Editing an antibody Fv against acylphosphatase

The target is acylphosphatase: MGLKQVQIFVRGRVQGVFFRASTQRESRRLGLSGWVRNRPDGGVEILAEGEEDQLKELASWAHRGPSAARVERVDVRWRSFSGDYFDFRIVE

The starting binder is an antibody Fv: VH: QVQLQQSGPRLVRPSQTLSLTCAISGDSVSNSDYRWSWIRQSPSRGLEWLGRTMYESFWLNEYAVSVKSRITVNPDTSRNQFTLQLNSVTPEDTALYYCARRDDEGDGIYFDYWGQGTLVTVSS VL: QSALTQPASVSGSPGQSITISCTGTSSVIKYLSILTWYQQHPDKAPKVLLYYVSKRPSGVSSRFSGSKSGNTASLTISGLQAEDQADYHCSSLASNTLVVFGGGTKLTVL

Here is the predicted structure of the unmutated complex.
């Protein structure tokens, strides 16, 4: 296992339910860097990087989301580690 | 083909703001494949990364902890350049300042193009 | 930066091999797999020699090789030539910054 990047697309009733704030909290707990944003199409997009095992844990969490969310679909794309982020931010 | 051309003052007084400009030719500051950094070098500190800007559907800036309270890196798409602003300078900010590009599309995480360097002296 | 430590100087004779070390603290050790080496001649900007510890960009001589073990990365220069006389810098990430450089090593070719 090593340093990786993951891009996660979350669909469902996922905006306006503290999804971004919950993602930031989970990512920081797992020691991951990157960002989360709301998409214009109503979904949530997460870009995270760090250790592969912790990224898998974040992706697993994204299938559930915060309690107010109803997650219908999660698409996960694995990418190379970029080294662009040392914190996890909510972006617009 | 790609060139980074630096400009700015070589002498700055303590407590003032150090401002440098890096003009890009052969590429675009908004090209999401690249990151645009400022790095300085001094005999006492060696090479020191200060911060960078990047475009990925939106502008993202990151700064070194040691300077983040004093630094701003701003892209300027209309002039195809990016700037360094470092506030409240002291003589310890005297250094050779470089702008540099990092290729996100390449195989590695390294700076492949550098400006010519600007020696900035901070003194009264 | 104290996060990556290099010897201040190293010397060797033409034709010899030399090794320059770069030792990371706990804040860097998990990022050693992405460590980069730069060569810097006087009055010039750094030029990349190796990335990801041991990979060479196009145009870099196979005389330059890299490895890592534990918390230390190493640059080995074989068949020393006069033009190898330069400063050498290692670089990686740390837990508190996106880019950290070692203090640099001056290589003198005798």
């Amino acid at each position: 296992m090593g340093l990786k990047q993951v891009q996660i697309f979350v669909r469902g009733r996922v905006q306006g339910v503290f999804f971004r704030a919950s993602t930031q909290r989970e990512s920081r707990r797992l020691g991951l860097s990157g960002w989360v944003r709301n998409r214009p199409d109503g979904g949530v997009e997460i870009l995270a990087e760090g250790e592969e095992d912790q990224l898998k844990e974040l992706a697993s969490w994204a299938h559930r989301g915060p309690s107010a969310a109803r997650v219908e679909r999660v698409d996960v794309r694995w990418r190379s580690f970029s080294g662009d982020y040392f914190d996890f931010r909510i972006v617009e | 083909q790609v060139q980074l051309q630096q400009s700015g003052p070589r002498l700055v007084r303590p407590s003032q703001t150090l401002s440098l400009t890096c003009a890009i030719s052969g590429d675009s500051v908004s090209n999401s494949d690249y990151r645009w950094s400022w790095i300085r070098q001094s005999p006492s500190r060696g090479l020191e990364w200060l911060g960078r800007t990047m475009y990925e559907s939106f502008w993202l800036n990151e700064y070194a902890v040691s300077v983040k309270s004093r630094i701003t890196v701003n892209p300027d798409t209309s002039r195809n350049q990016f700037t360094l602003q470092l506030n409240s300078v002291t003589p310890e900010d005297t250094a050779l300042y470089y702008c540099a590009r990092r290729d996100d599309e390449g195989d590695g995480i390294y700076f492949d193009y550098w400006g010519q360097g600007t020696l900035v002296t901070v003194s009264s | 930066q104290s996060a990556l430590t290099q010897p201040a100087s190293v010397s060797g004779s033409p034709g010899q091999s030399i090794t320059i070390s770069c030792t990371g603290t706990s804040s860097v050790i998990k990022y050693l797999s992405i460590l980069t080496w730069y060569q810097q001649h006087p009055d010039k900007a750094p030029k990349v020699l190796l990335y990801y510890v041991s990979k060479r960009p196009s145009g870099v001589s196979s005389r330059f090789s890299g490895s890592k073990s534990g918390n230390t990365a190493s640059l080995t220069i074989s068949g020393l030539q006069a033009e190898d006389q330069a400063d050498y810098h290692c670089s990686s990430l740390a837990s508190n910054t996106l880019v950290v450089f070692g203090g640099g090593t001056k290589l003198t070719v005798l």

Binder residues carry the label VH for the heavy chain or VL for the light chain, and numbering runs sequentially along each chain shown. Every structure and outcome here is computed, and nothing has been measured.

The site centres on a target loop running from Phe81 to Phe86. Its acidic Asp84 forms salt bridges with VH Arg35 and VH Arg102, while its backbone takes a hydrogen bond from VH Arg52. Target Phe81 lies against VH Ile109, VL Ile34 and VL Leu93. Elsewhere, VH Phe58 rests on target Trp35, Arg37 and Val91, and VH Glu62 pairs with target Arg89. Each candidate is made from, and compared with, the best design so far, called the incumbent.

1. What does VH Glu56Val/Arg102Lys, a pair of edits in CDR-H2 and CDR-H3, do to the starting design? Result: it is predicted to improve binding, and this candidate becomes the incumbent. VH Glu56 hydrogen-bonds to target Tyr85, whereas valine only grazes Tyr85 and Trp35. The lysine keeps arginine's salt bridge to target Asp84, with the backbone hydrogen bond moving from target Ser82 to Gly83. VH Met54 and VH Leu60 now settle against Tyr85, though VH Arg52 comes near the similarly charged target Arg89. More nonpolar surroundings may suit the tyrosine ring, but neither edit can be credited alone.

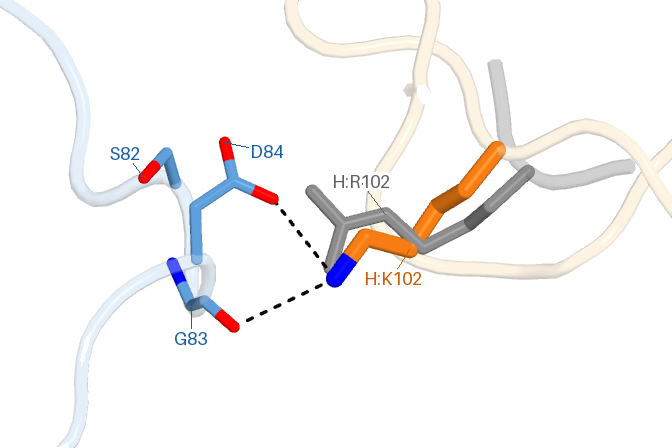
VH Arg102Lys beside target Ser82, Gly83 and Asp84, with the old side chain in gray, the new one in orange and target residues in blue. These views use one predicted model apiece and draw its polar contacts as dashes; only those that persist from model to model count as bonds in the text.

2. How does VH Asp104Asn, which removes a negative charge from CDR-H3, fare? Result: binding is predicted to improve, and the edit is carried forward. The aspartate has a salt bridge with target Arg79 but also sits close to the negative target Asp84. Asparagine gives up both interactions and just brushes target Ser82 and Asp84, while VH Arg52 gains a salt bridge to Asp84. Relieving repulsion at the centre of the site probably outweighs the lost pairing.

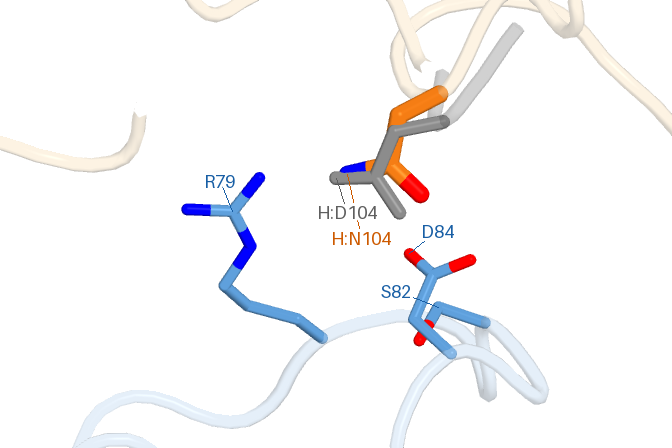
VH Asp104Asn with target Arg79, Ser82 and Asp84.

3. What happens when VH Phe111Leu trades a CDR-H3 ring for a smaller aliphatic side chain? Result: the edit is predicted to improve binding and joins the incumbent. Neither residue makes lasting contact with the target, so the contacts do not explain the gain. An effect on how the loop sits is possible.

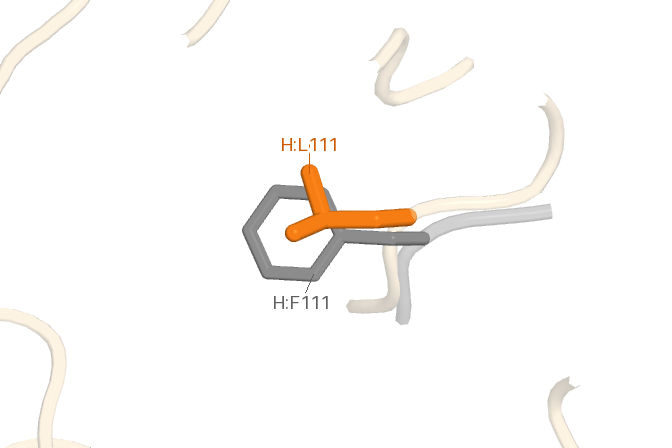
VH Phe111Leu, with no target residue near enough to draw.

4. Does VH Ile109Tyr, which puts an aromatic ring into CDR-H3, help or hurt? Result: it is predicted to impair binding severely, and the incumbent stands. Isoleucine rests against target Phe81. Tyrosine spreads over target Phe81, Ser82 and Gly83 and hydrogen-bonds to the Phe81 backbone. These added contacts do not account for the loss, although the larger, more polar side chain may fit the space poorly.

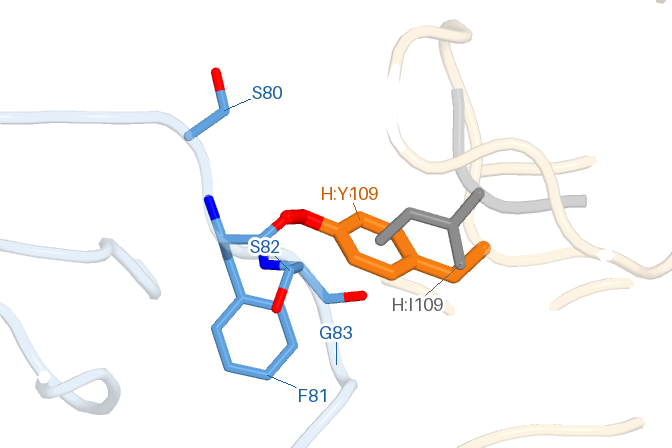
VH Ile109Tyr with target Ser80, Phe81, Ser82 and Gly83.

5. What follows from reversing a CDR-H3 charge with VH Glu105Lys? Result: predicted binding is about the same, so the edit is not kept. The glutamate only skims target Arg79, and the lysine has no settled partner on the target. A charge this loosely engaged appears to matter little.

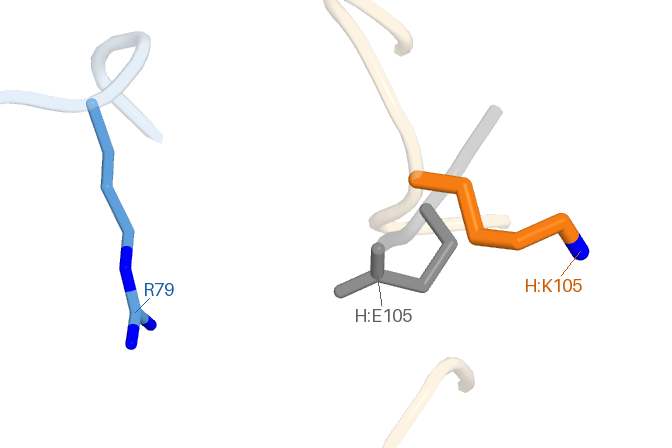
VH Glu105Lys with target Arg79.

6. How does the design respond to VH Gly108Asn, which adds a polar side chain in CDR-H3? Result: there is no clear change in predicted binding, and the incumbent stays. Neither glycine nor asparagine holds a contact with the target. The loop seems not to depend on glycine's flexibility here.

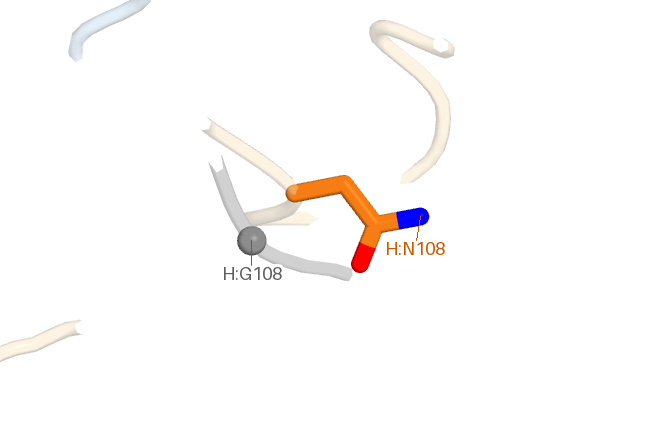
VH Gly108Asn, with no target residue within drawing range.

7. What about the same exchange two positions earlier, VH Gly106Asn? Result: binding is predicted to stay about level, and the edit is set aside. This position makes no consistent target contact before or after. Nearby, VH Asn104 gains a hydrogen bond to target Asp84, without evident benefit.

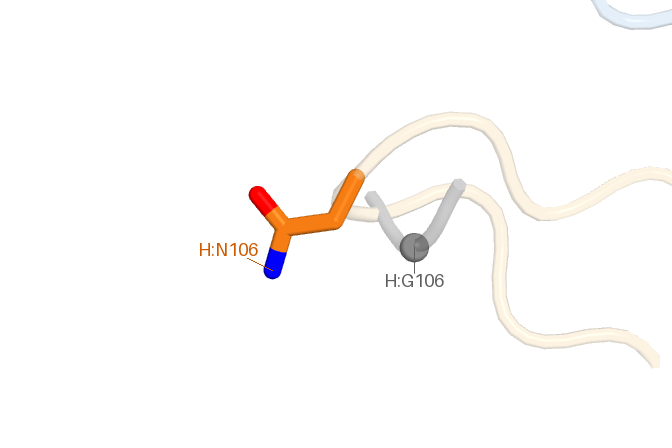
VH Gly106Asn, with the old binder laid onto the new pose and no target residue close enough to show.

8. What do the two edits do together, as VH Gly106Asn/Gly108Asn? Result: the candidate roughly ties with the incumbent in predicted binding and does not replace it. Like the glycines, neither asparagine engages the target steadily. VH Asn104 again hydrogen-bonds to target Asp84, and VH Asp107 now lies against target Ser80 and hydrogen-bonds to it. Such bonds may gain little because they replace bonds to water.

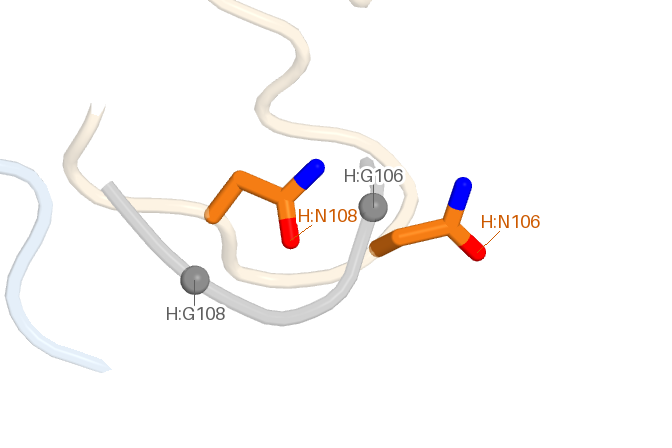
VH Gly106Asn/Gly108Asn, with no target residue near enough to appear.

9. Where does the CDR-H3 combination VH Gly106Asn/Ile109Tyr land? Result: it is predicted to impair binding and is dropped. VH position 106 still has no stable target contact. Where isoleucine meets target Phe81, tyrosine covers Phe81 and Ser82 and bonds to the Phe81 backbone. The single edits point to tyrosine as the likely cause, since it is harmful alone and this asparagine is not.

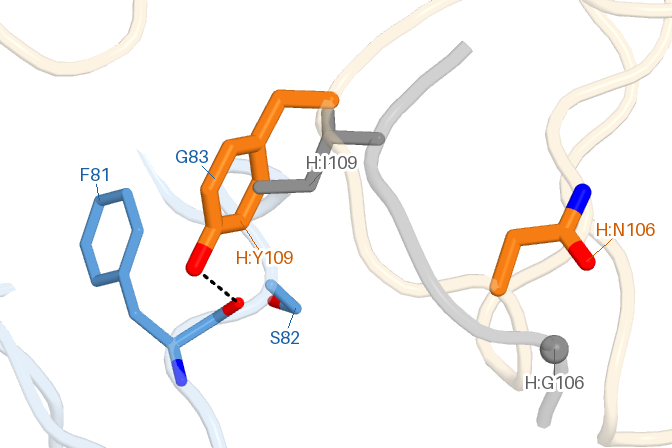
VH Gly106Asn/Ile109Tyr with target Phe81, Ser82 and Gly83.

10. What is the effect of VH Ile109Val, which shortens that side chain by one carbon? Result: this edit is predicted to impair binding, so isoleucine remains. Isoleucine sits firmly on target Phe81, but valine scarcely reaches it. A new hydrogen bond from VH Asn104 to target Asp84 does not compensate. Taken with the tyrosine candidates, this suggests a need for a nonpolar side chain of closely matched size.

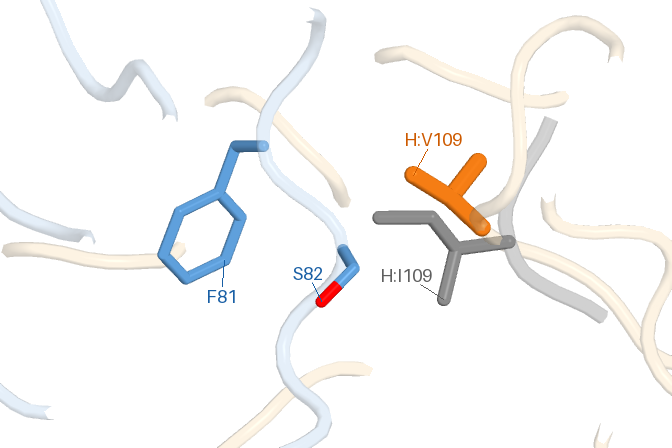
VH Ile109Val with target Phe81 and Ser82.

11. How does a larger side chain fare in CDR-H2, with VH Leu60Tyr? Result: predicted binding hardly moves, and the incumbent keeps leucine. Leucine lies against target Tyr85 and Arg89. Tyrosine retains these contacts, reaches target Trp35 and hydrogen-bonds to Arg89. There seems to be room for a ring, but the extra contacts bring no clear advantage.

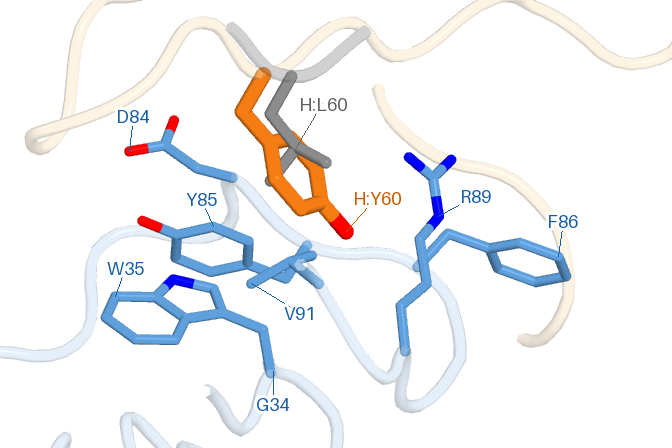
VH Leu60Tyr amid target residues including Trp35, Tyr85, Phe86 and Arg89.

12. What comes of VH Lys102His, which swaps an amine for an imidazole ring in CDR-H3? Result: the edit is predicted to impair binding greatly and is rejected. In the incumbent, lysine forms a salt bridge with target Asp84 and a hydrogen bond to the backbone of target Ser82. The histidine candidate cannot be placed reliably on the target, so its contacts are unknown. Histidine is shorter and mostly uncharged at neutral pH, so it probably cannot serve Asp84 as lysine and arginine do.

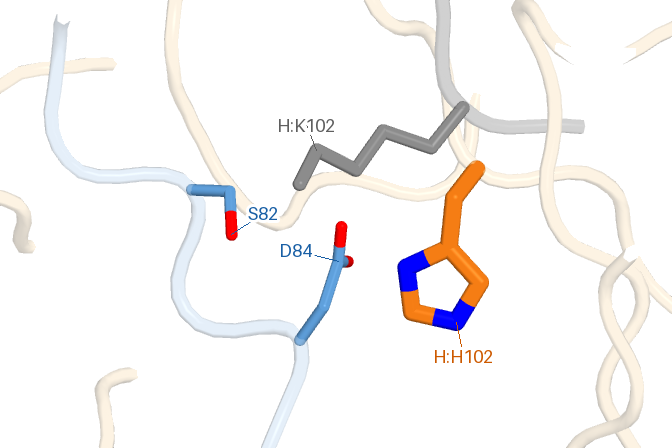
VH Lys102His with target Ser82 and Asp84.

13. Does VH Met54Phe, a ring in place of a flexible chain in CDR-H2, shift the balance? Result: binding is predicted to be much the same, and methionine stays. Both side chains press against target Asp84 and Tyr85, though with phenylalanine VH Leu60 loses its contact with target Arg89. Either hydrophobic residue appears able to cover this patch.

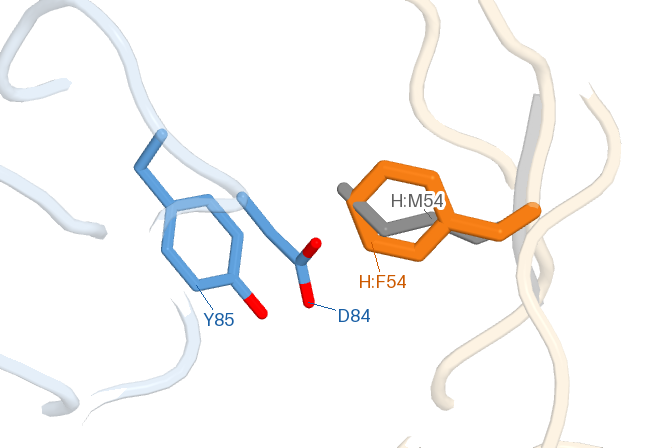
VH Met54Phe with target Asp84 and Tyr85.

14. What does VL Lys30Val do by removing a positive charge from CDR-L1? Result: it leaves predicted binding essentially unchanged and is not adopted. Lysine and valine alike make only glancing contact with target Leu3 and Glu51. The lysine forms no salt bridge with that glutamate, so there is probably little to lose.

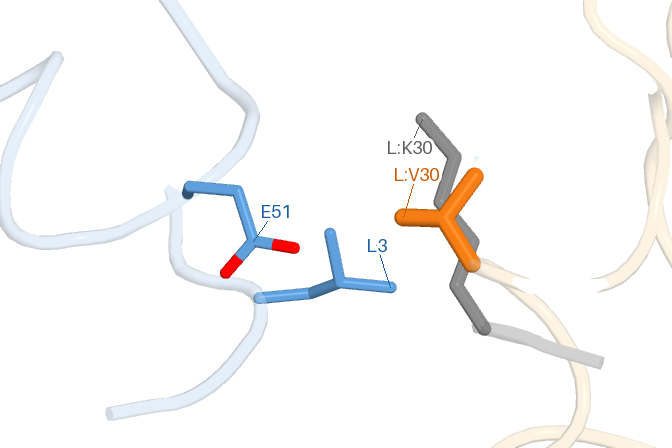
VL Lys30Val with target Leu3 and Glu51.

15. How does an added positive charge in CDR-H3, VH Asn104Lys, turn out? Result: it is predicted to impair binding, and asparagine is retained. Both residues touch target Ser82 and Asp84 only lightly, and lysine gains no salt bridge, so the contacts leave the loss unexplained. Since asparagine also does better than aspartate, this spot near both target Asp84 and Arg79 may suit a neutral residue best.

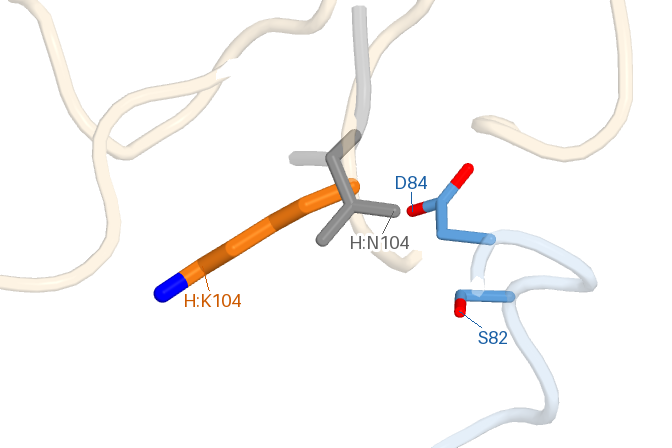
VH Asn104Lys with target Ser82 and Asp84.

16. What happens with the neighbouring CDR-H3 edits VH Gly108Asn/Ile109Tyr? Result: together they are predicted to impair binding sharply, and the incumbent holds. VH position 108 has no regular target contact either way. Isoleucine's hold on target Phe81 is gone, and tyrosine merely grazes target Ser82. VH Arg52 no longer packs against target Asp84, nor VH Leu60 against target Arg89, although VL Leu98 gains contact with Asp84. Given the single edits, tyrosine is again the likelier cause.

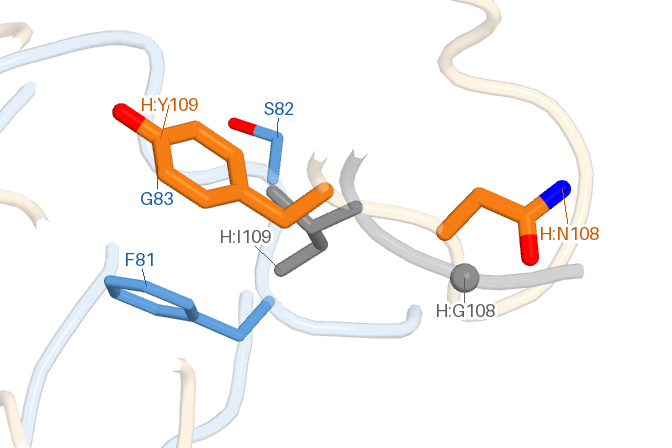
VH Gly108Asn/Ile109Tyr with target Phe81, Ser82 and Gly83.

The best design overall is candidate 3, which carries VH Glu56Val/Arg102Lys/Asp104Asn/Phe111Leu and an unchanged VL. These edits together are predicted to improve binding greatly over the start, with moderate confidence in the modelled interface.

Its sequence is: VH: QVQLQQSGPRLVRPSQTLSLTCAISGDSVSNSDYRWSWIRQSPSRGLEWLGRTMYVSFWLNEYAVSVKSRITVNPDTSRNQFTLQLNSVTPEDTALYYCARKDNEGDGIYLDYWGQGTLVTVSS VL: QSALTQPASVSGSPGQSITISCTGTSSVIKYLSILTWYQQHPDKAPKVLLYYVSKRPSGVSSRFSGSKSGNTASLTISGLQAEDQADYHCSSLASNTLVVFGGGTKLTVL

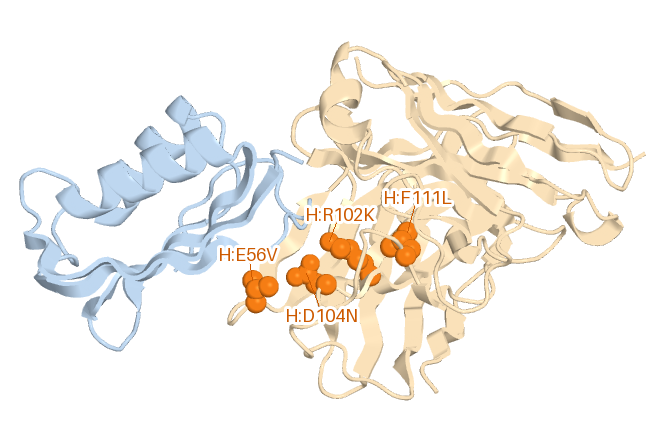
The whole final complex, with the target in pale blue, the binder in pale orange and the side chains that differ from the start as orange spheres.

The predictions favor a binder that meets target Asp84 with long, positive side chains, here VH Arg35, Arg52 and Lys102, and keeps a neutral asparagine at VH 104. Target Phe81 calls for a snug nonpolar partner, with isoleucine the best residue tried at VH 109, alongside VL Tyr31 and VL Leu93. Target Tyr85 is covered by VH Met54 and VH Leu60, where the aromatic replacements are tolerated without gain. Leucine is favored over phenylalanine at VH 111 for reasons the contacts do not show, and valine at VH 56 is supported only as part of a pair.

The rest of the modelled interface includes VH Phe58 on target Trp35, Arg37 and Val91, VH Glu62 and the VH Asn61 backbone on target Arg89, and VL Leu98 on target Phe86, though no candidate tests these positions. The predictions argue against histidine at VH 102, aspartate or lysine at VH 104, and tyrosine or valine at VH 109. They favor matching charge at target Asp84 and shape at target Phe81 over simply adding hydrogen bonds.